The starting design was a helical minibinder of 68 residues, modelled against a DUF4174 domain-containing protein from Phaeodactylibacter luteus. All structures and binding effects described here were predicted by computer, not measured.

Target sequence: MQRKHCHTKATSMKYLLLSACSFLCGVAVWAQPLRAHLWESRPLILAANRADAPTLQGQLAILTQHQGEVTARDLVVYQIFPEYGLSPSGQELTPQQHAGLLKAYGPFSADQLTVVLIGKDGTVKLRQEGLVAHEALWGLIDGMPMRKIEMQREKKRHGAPGQYSGKSEQF

Starting binder: QGGDQFSIEKYFTEDQLKIFREAKRLALKETEEDYKKALELLEKIKDENPFAEYLYDYVERKLKEVQQ

Modelled complex:
């Protein structure tokens, strides 16, 4: 019997068997973990074989060292491993979220860091094996249409950021 | 993060953000009806907010595509 790409889990779980729609491996369903980011954030996927992989840790260190620049560009970091993944807040992804990201952006290298940058428009802007220098990330992002708007807005409102909670001197 | 770490919120008033996110929710349905509703919402804020204008232009293009 064939190992299958699909019908298993799903089988539909029986309780959903008349849902031909439940056989939809529709990319939209599996890609949905990132839908909340559209037009608001730029997901950066870091895929590695293990959490302690040196290249992954190196990439994370670069982002931490430049956290202000990461935040200014609305980068949100996902870490994806073969058996699980981590959200930008460091919480473990649900199995459905993890599988969805693997389906949408995998397969990933078995022995190298893979870096995937997704724009606010939901399209892949960079896919690279190995470390990405922060200058390369910034150069790519700063050329994007929404980023140019952000930078112009920050220039006009320098020192007066948006008021997310009515906190303080936003102008 | 110094108090304004919510990514997009620093570019919006609270009311604008509610409108923007509702328009986004509607646009993600990808139907002609919901695109039209999203444009109505964005019309209220697009002249004052360039991010809302960007989304308005996107939704307008998508609406034309589904009407063709």
């Amino acid at each position: 019997m064939q190992r299958k790409h699909c019908h298993t889990k799903a089988t539909s779980m029986k309780y959903l068997l008349l849902s031909a729609c439940s056989f939809l491996c529709g990319v939209a369903v599996w890609a949905q973990p990132l839908r909340a980011h559209l037009w608001e954030s730029r997901p950066l996927i870091l895929a590695a074989n293990r959490a302690d992989a040196p290249t992954l840790q190196g990439q994370l260190a670069i982002l931490t060292q430049h956290q202000g620049e990461v935040t200014a560009r609305d980068l949100v970091v996902y870490q994806i491993f073969p058996e699980y993944g981590l959200s930008p807040s460091g919480q473990e992804l649900t199995p459905q979220q993890h599988a969805g990201l693997l389906k949408a952006y995998g397969p990933f290298s078995a022995d190298q860091l893979t870096v995937v940058l997704i724009g606010k428009d939901g399209t892949v802007k960079l896919r690279q094996e190995g470390l990405v220098a922060h200058e390369a990330l910034w150069g790519l992002i700063d050329g994007m249409p929404m980023r140019k708007i952000e930078m112009q807005r920050e220039k006009k409102r320098h020192g007066a950021p948006g008021q997310y909670s009515g906190k303080s001197e936003q102008f | 993060q110094g108090g304004d770490q919510f990514s997009i919120e620093k570019y919006f008033t609270e009311d604008q953000l509610k409108i923007f996110r509702e328009a986004k929710r509607l646009a993600l349905k990808e139907t002609e009806e919901d695109y039209k509703k999203a444009l109505e919402l964005l019309e209220k804020i697009k002249d004052e907010n360039p991010f809302a204008e960007y989304l308005y232009d996107y939704v307008e293009r998508k609406l034309k595509e589904v009407q063709q």

The binder sat against the target with its first, second and fourth helices. From the fourth, Pro50, Phe51, Tyr54, Leu55 and Tyr58 covered a largely hydrophobic surface around target Trp39, Pro145, Met146 and Ile149. On the second, Arg21 and Lys24 formed salt bridges with target Glu40, while Leu28 lay against target Arg35. The first helix set Ile8 against target Glu40 and Tyr11 along target Glu150, Arg153 and Glu154. Each round made changes to the running best and was compared with it.

Round 1 made S7A and I8A, which, per the model, probably boosted affinity. On the binder's first helix, position 7 still only grazed target Asp74, and the smaller Ala8 still rested on target Glu40. The binder shifted, letting its Lys10 form a salt bridge with target Asp74 and a hydrogen bond to the backbone of target Thr71, though its Leu28 lost a backbone hydrogen bond to target Arg35. Less bulk may have allowed a better seating. This became the running best.

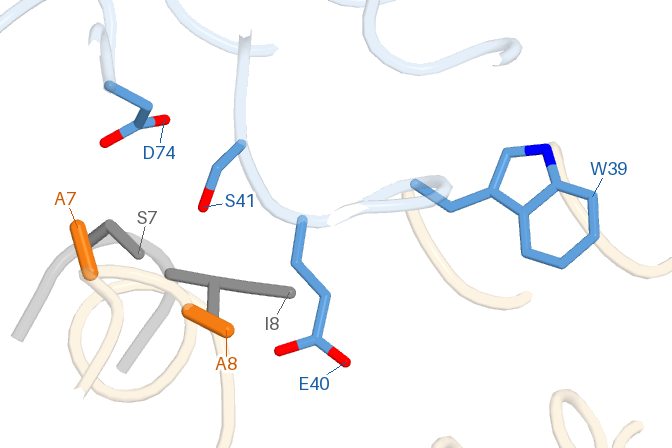
I8A and S7A near target Trp39, Glu40 and Asp74, with old side chains in gray, new ones in orange and target residues in blue. Dashes in these pictures mark polar contacts in a single prediction; the description keeps to bonds found in a majority of the models.

Round 2 combined Y11W, R21K, L28V and F51Y, and predicted affinity was severely compromised. Binder Trp11 kept the hydrogen bond to target Asp74, but Lys21 lost arginine's salt bridge to target Glu40, and the shorter Val28 withdrew from target Arg35 and Trp39. Binder Tyr51 gained hydrogen bonds to target Lys120 and Glu150 while leaving Ile149 and Arg153. The new polar contacts apparently could not make up for the losses.

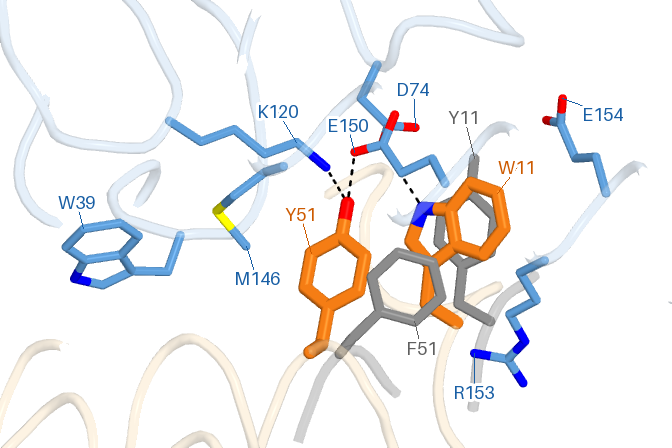
Y11W and F51Y among target Asp74, Lys120, Met146, Glu150 and Arg153.

Round 3 tried E48N and F51E, and the bottom line was much poorer predicted binding. No reliable binding arrangement emerged. Binder Glu48, on the third helix, had made no lasting target contact, whereas Phe51 had covered target Met146, Ile149, Glu150 and Arg153. Putting a carboxylate against hydrophobic side chains and near another acid is the likelier culprit.

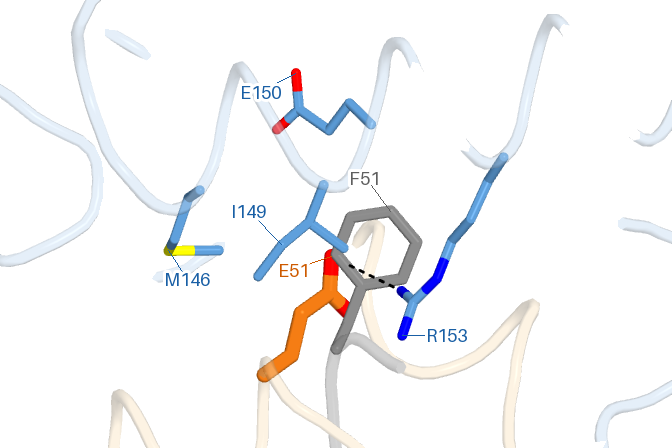
F51E beside target Met146, Ile149, Glu150 and Arg153.

With round 4's D4P, F6Y, Y54V and Y58M, recognition of the target was expected to deteriorate sharply. The binder moved, and positions 4 and 6 in its opening loop came away, ending Phe6's contact with target Ala36 and His37. Binder Met58 still met target Trp39, but Val54 reached only Met146 where tyrosine had also covered Pro145 and Ile149. Valine was probably too small for that patch, and it also suits helices poorly.

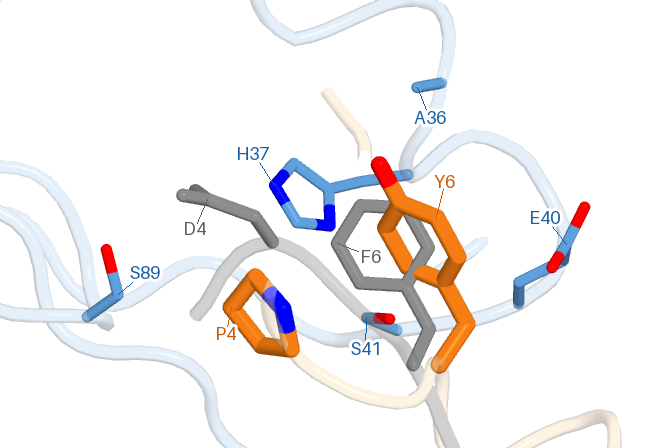
D4P and F6Y near target Ala36, His37 and Ser89, with the old binder laid onto the new pose.

Round 5 brought Y11F and L28E, which the model suggested would greatly lower affinity. It could not place the binder with confidence. Phenylalanine lacks the hydroxyl that binder Tyr11 could offer target Asp74, and Glu28 put a charge where leucine had lain against target Arg35 and Trp39. Either loss could have mattered, even with the target's arginine available as a partner for the new acid.

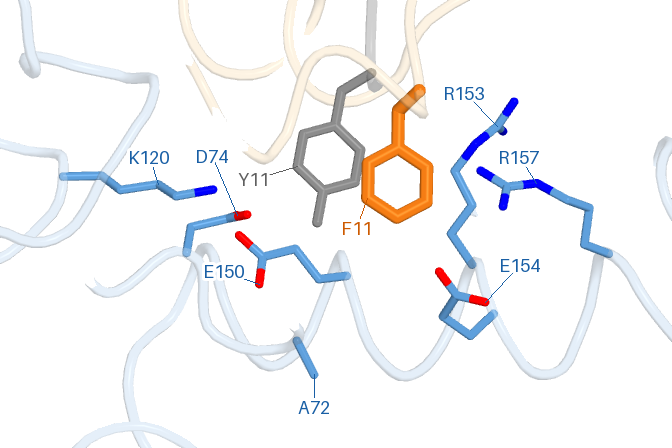
Y11F near target Asp74, Glu150 and Arg153.

For K24R and Y54W in round 6, the forecast was badly compromised affinity. Binder Lys24 had hydrogen-bonded to the backbone of target Ala36 and Leu38, leaned on Trp39 and paired with Glu40. In the shifted complex, arginine kept only the salt bridge, suggesting that lysine's shape mattered along with its charge. Binder Trp54 reached target Trp39 and kept Met146, but gave up Pro145 and Ile149.

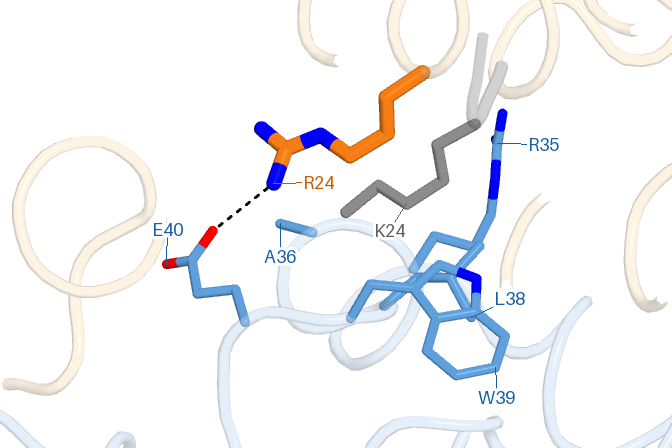
K24R beside target Ala36, Leu38, Trp39 and Glu40.

Round 7 made F6S, A7S, K10A and D15E, and the verdict was far poorer modelled binding. Binder Ser6 traded contact with target Ala36 and His37 for a hydrogen bond to Glu40, and binder Ser7 bonded to target Asp74. Binder Ala10 lost lysine's links to target Thr71 and Asp74, while position 15 stayed off the interface. The binder also shifted, taking its Tyr54 off target Ile149. These mixed effects did not single out a cause.

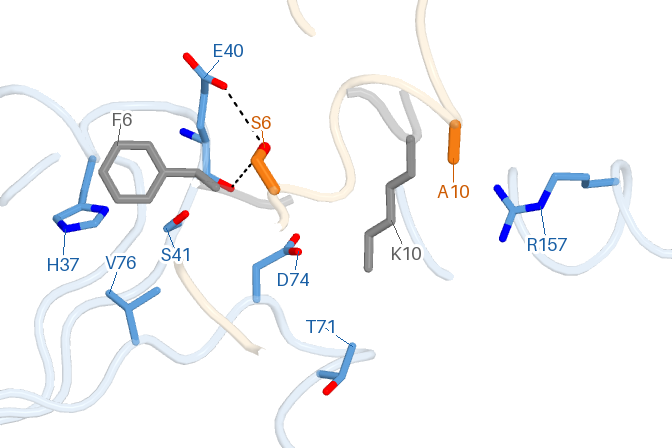
K10A and F6S near target His37, Glu40, Thr71 and Asp74.

After round 8's D4L and Y11K, recognition was predicted to deteriorate. Binder Leu4 found hydrophobic partners in target Leu63 and Val77, but Lys11 merely brushed target Thr71 and Asp74, losing tyrosine's hydrogen bond to Asp74 and its contact with Glu150. As the binder moved, its Lys10 also lost its polar links and its Tyr54 left target Ile149. A positive charge near target acids seemed a poor substitute for the ring.

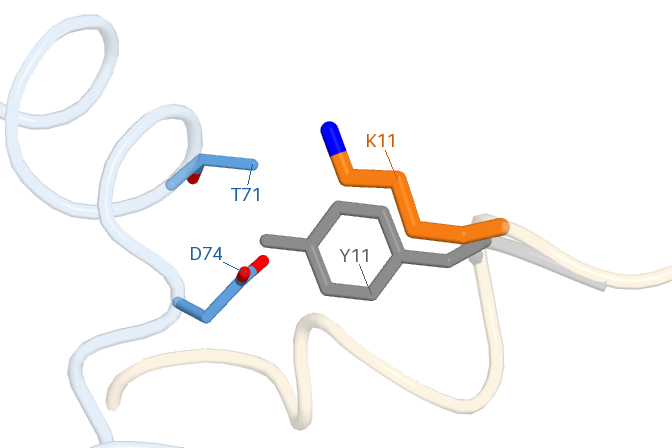
Y11K near target Thr71 and Asp74, with the old binder laid onto the new pose.

Round 9 paired K10V with E48D, and according to the model affinity probably fell steeply. No dependable complex was found. Valine could not reproduce binder Lys10's bonds to target Thr71 and Asp74, and its branching may have strained the first helix. Binder Glu48 had no regular target partner, but shortening it could have affected the fold.

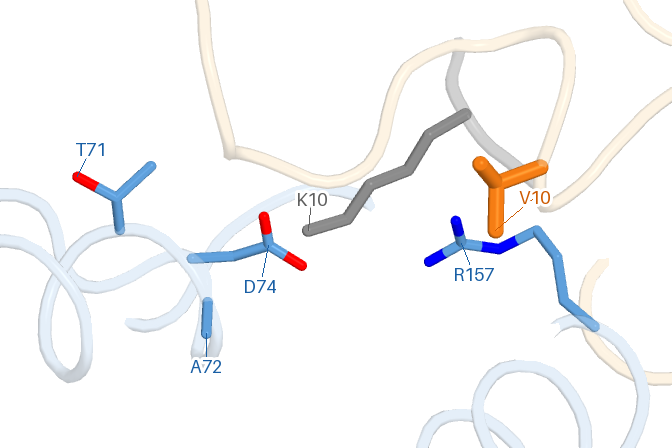
K10V near target Thr71, Asp74 and Arg157.

Round 10 introduced A7E and F20H, and computed affinity was compromised. Binder Ala7 had been just within reach of target Asp74, while Glu7 made no lasting contact, perhaps because the acids repelled. On the second helix, the more polar His20 only skimmed target Trp39, against which phenylalanine had packed. The shifted binder gained a salt bridge from its Glu30 to target Arg35, but its Ala8, Leu28 and Tyr54 each lost packing.

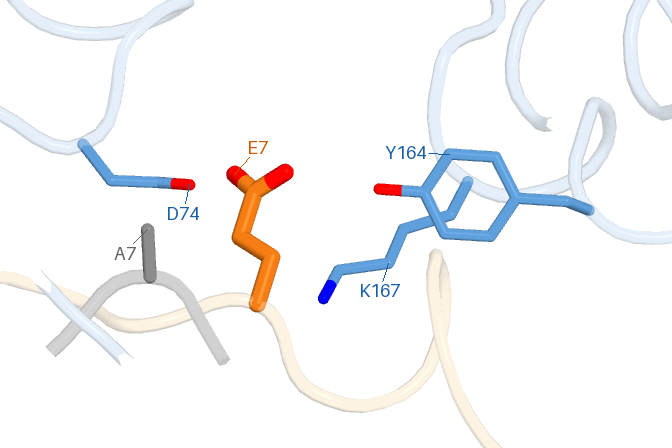
A7E with target Asp74, Tyr164 and Lys167.

The upshot of G3E, D4E, P50E and L55K in round 11 was poorer predicted binding. The binder's opening loop remained marginal to the interface. Its Glu50 kept proline's contact with target Ile149 and added a salt bridge to Arg153, and its Lys55 still lay on target Trp39 as the binder shifted. The contacts did not readily explain the decline, although holding a charged lysine where leucine had been may have been costly.

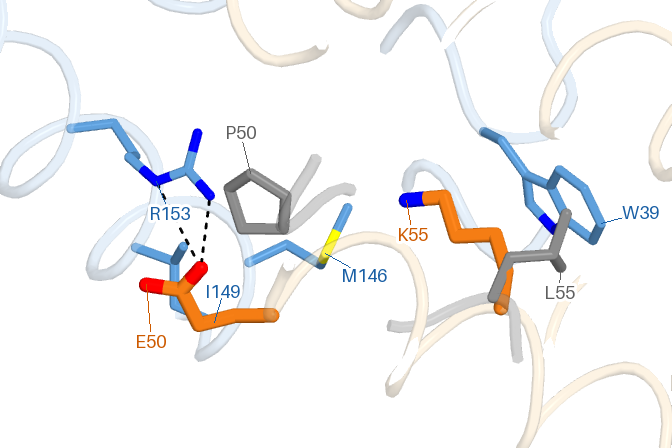
P50E and L55K near target Trp39, Ile149 and Arg153.

With G3N, D4E, A7T and A8T in round 12, recognition was expected to worsen greatly. Binder positions 3 and 4 lost their faint contacts. Binder Thr7 hydrogen-bonded to target Glu40 and Thr8 to the backbone of target Trp39, but the binder moved and its Lys10 let go of target Thr71. Threonine favors helices less than alanine does, so the new bonds may have come at a structural price.

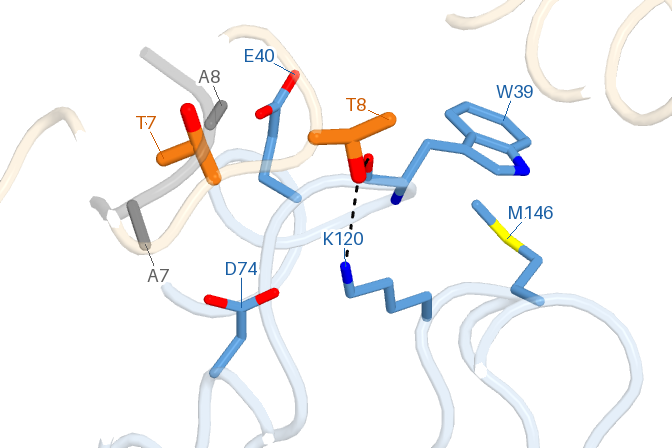
A8T and A7T near target Trp39, Glu40 and Asp74.

Round 13 made F6T, K10A, E53D and L55I, which the model indicated probably raised affinity. Binder Thr6 left target Ala36 and His37, Ala10 gave up target Thr71 and Asp74, and Asp53 stayed off the interface. Binder Ile55 preserved the hydrophobic contact with target Trp39.

The gain may have come from a reseating of the second helix. Binder Ala27 now met target Trp39, Phe20 reached target Glu40, and Leu28 left target Trp39 but regained its backbone bond to Arg35. Binder Arg21's salt bridge disappeared, so neither it nor Lys10's appeared essential. This design became the running best.

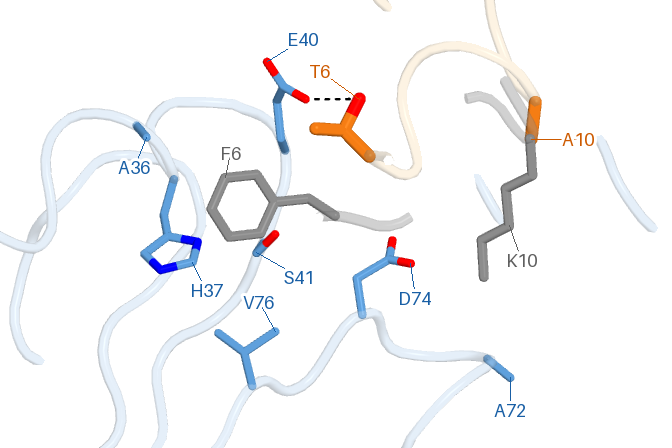
K10A and F6T near target Ala36, His37, Glu40 and Asp74.

For round 14's A7Y and K62L, the affinity prediction was unfavorable. Binder Tyr7 spread over target Glu40, Ser41, Asp74 and Val76, far beyond alanine's light touch, while position 62 remained out of contact. However, binder Phe51 slipped from target Met146 to Arg153, and binder Asp4 came close to the like-charged target Glu40. Extra bulk at the edge may have disturbed more valuable packing.

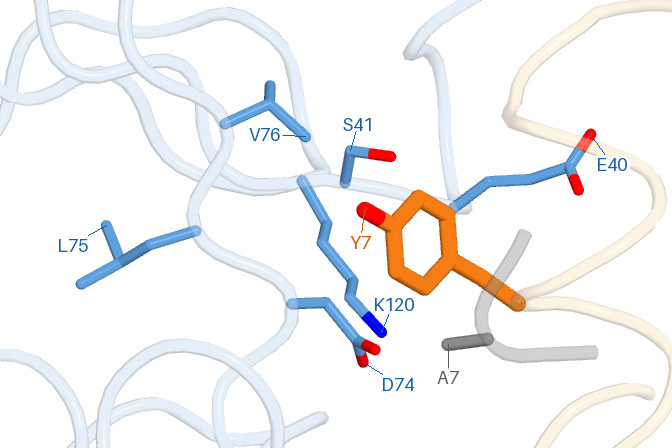
A7Y among target Glu40, Ser41, Asp74 and Val76.

Round 15 tried Y54I and I55W, and the bottom line was far weaker predicted binding. The model gave no convincing placement. Isoleucine probably could not match binder Tyr54's spread across target Pro145, Met146 and Ile149, and tryptophan may have been too large for the space binder Ile55 occupied beside target Trp39.

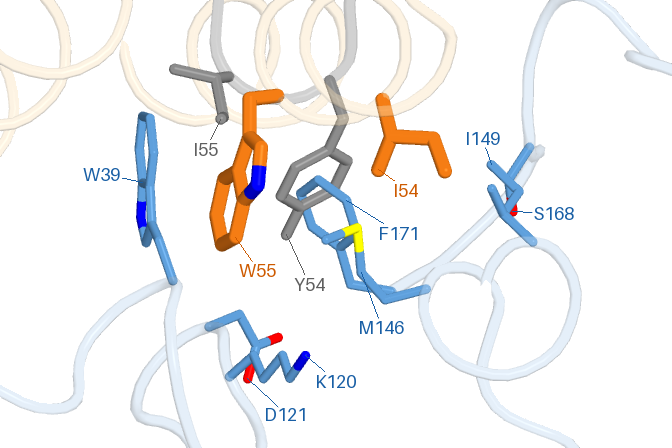
Y54I and I55W near target Trp39, Met146 and Ile149.

Given F20Y, A27P, E30M and I55V in round 16, recognition was forecast to deteriorate drastically. The binder's position became uncertain. Its Phe20, Ala27 and Ile55 had all touched target Trp39, and methionine removed the charge pairing its Glu30 with target Arg35. Proline at 27 could also have distorted the second helix.

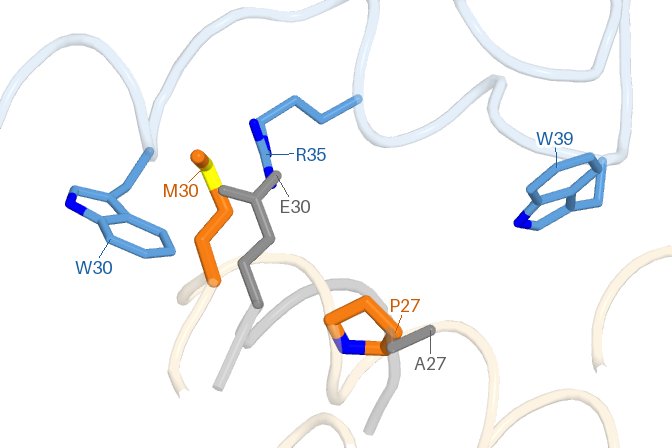
E30M and A27P near target Trp30, Arg35 and Trp39.

Round 17 made A7S and L28I, which, by the model's estimate, probably strengthened affinity. Binder Ser7 turned a glancing contact with target Asp74 into a hydrogen bond, as suits a small hydroxyl facing a carboxylate. Binder Ile28 retained leucine's backbone bond to target Arg35 and its packing on Arg35 and Leu38. The serine offers the more visible explanation, though the changes were not tested apart. Both were carried forward.

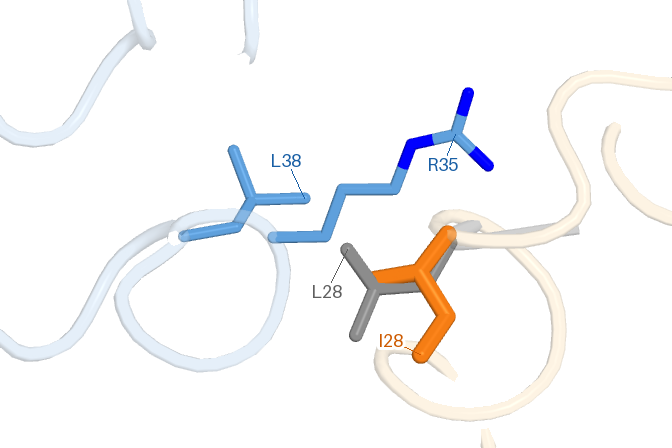
L28I beside target Arg35 and Leu38, with the old binder laid onto the new pose.

That design was the overall best, with a confidently modelled interface and far better predicted binding than the start. It carried F6T, I8A, K10A, L28I, E53D and L55I, with position 7 back at its original serine.

Final binder: QGGDQTSAEAYFTEDQLKIFREAKRLAIKETEEDYKKALELLEKIKDENPFADYIYDYVERKLKEVQQ

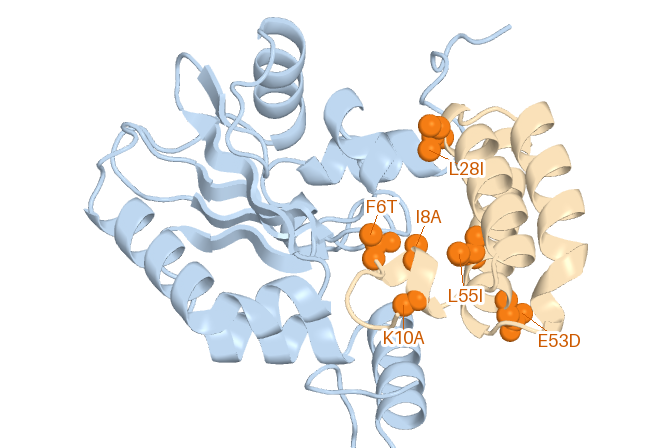
The whole final complex, with the target in pale blue, the binder in pale orange and side chains that differ from the start as orange spheres.

Because changes always came in groups, the lessons for individual positions are inferences. The predictions favor surrounding target Trp39 with hydrophobic side chains, supplied by binder Phe20, Ala27, Ile55, Tyr58 and Val59. The target's Pro145, Met146 and Ile149 patch suited binder Pro50, Phe51 and Tyr54, and designs with valine, isoleucine or tryptophan at 54 all fared much worse.

On the polar side, they favor binder Lys24 joining the target's backbone at Ala36 and Leu38 while pairing with Glu40. Target Arg35 suited leucine or isoleucine at binder position 28 and an acid at 30. Along the binder's first helix, the preference was for tyrosine at 11 and small residues at 7 and 8, with Ser7 bonding to target Asp74.

The predictions argue against charges at binder positions 28, 51 and 55, bulk or an acid at 7, and proline in the second helix. Extra hydrogen bonds and salt bridges often appeared in designs predicted to bind worse, so they are best added only where the hydrophobic packing stays intact.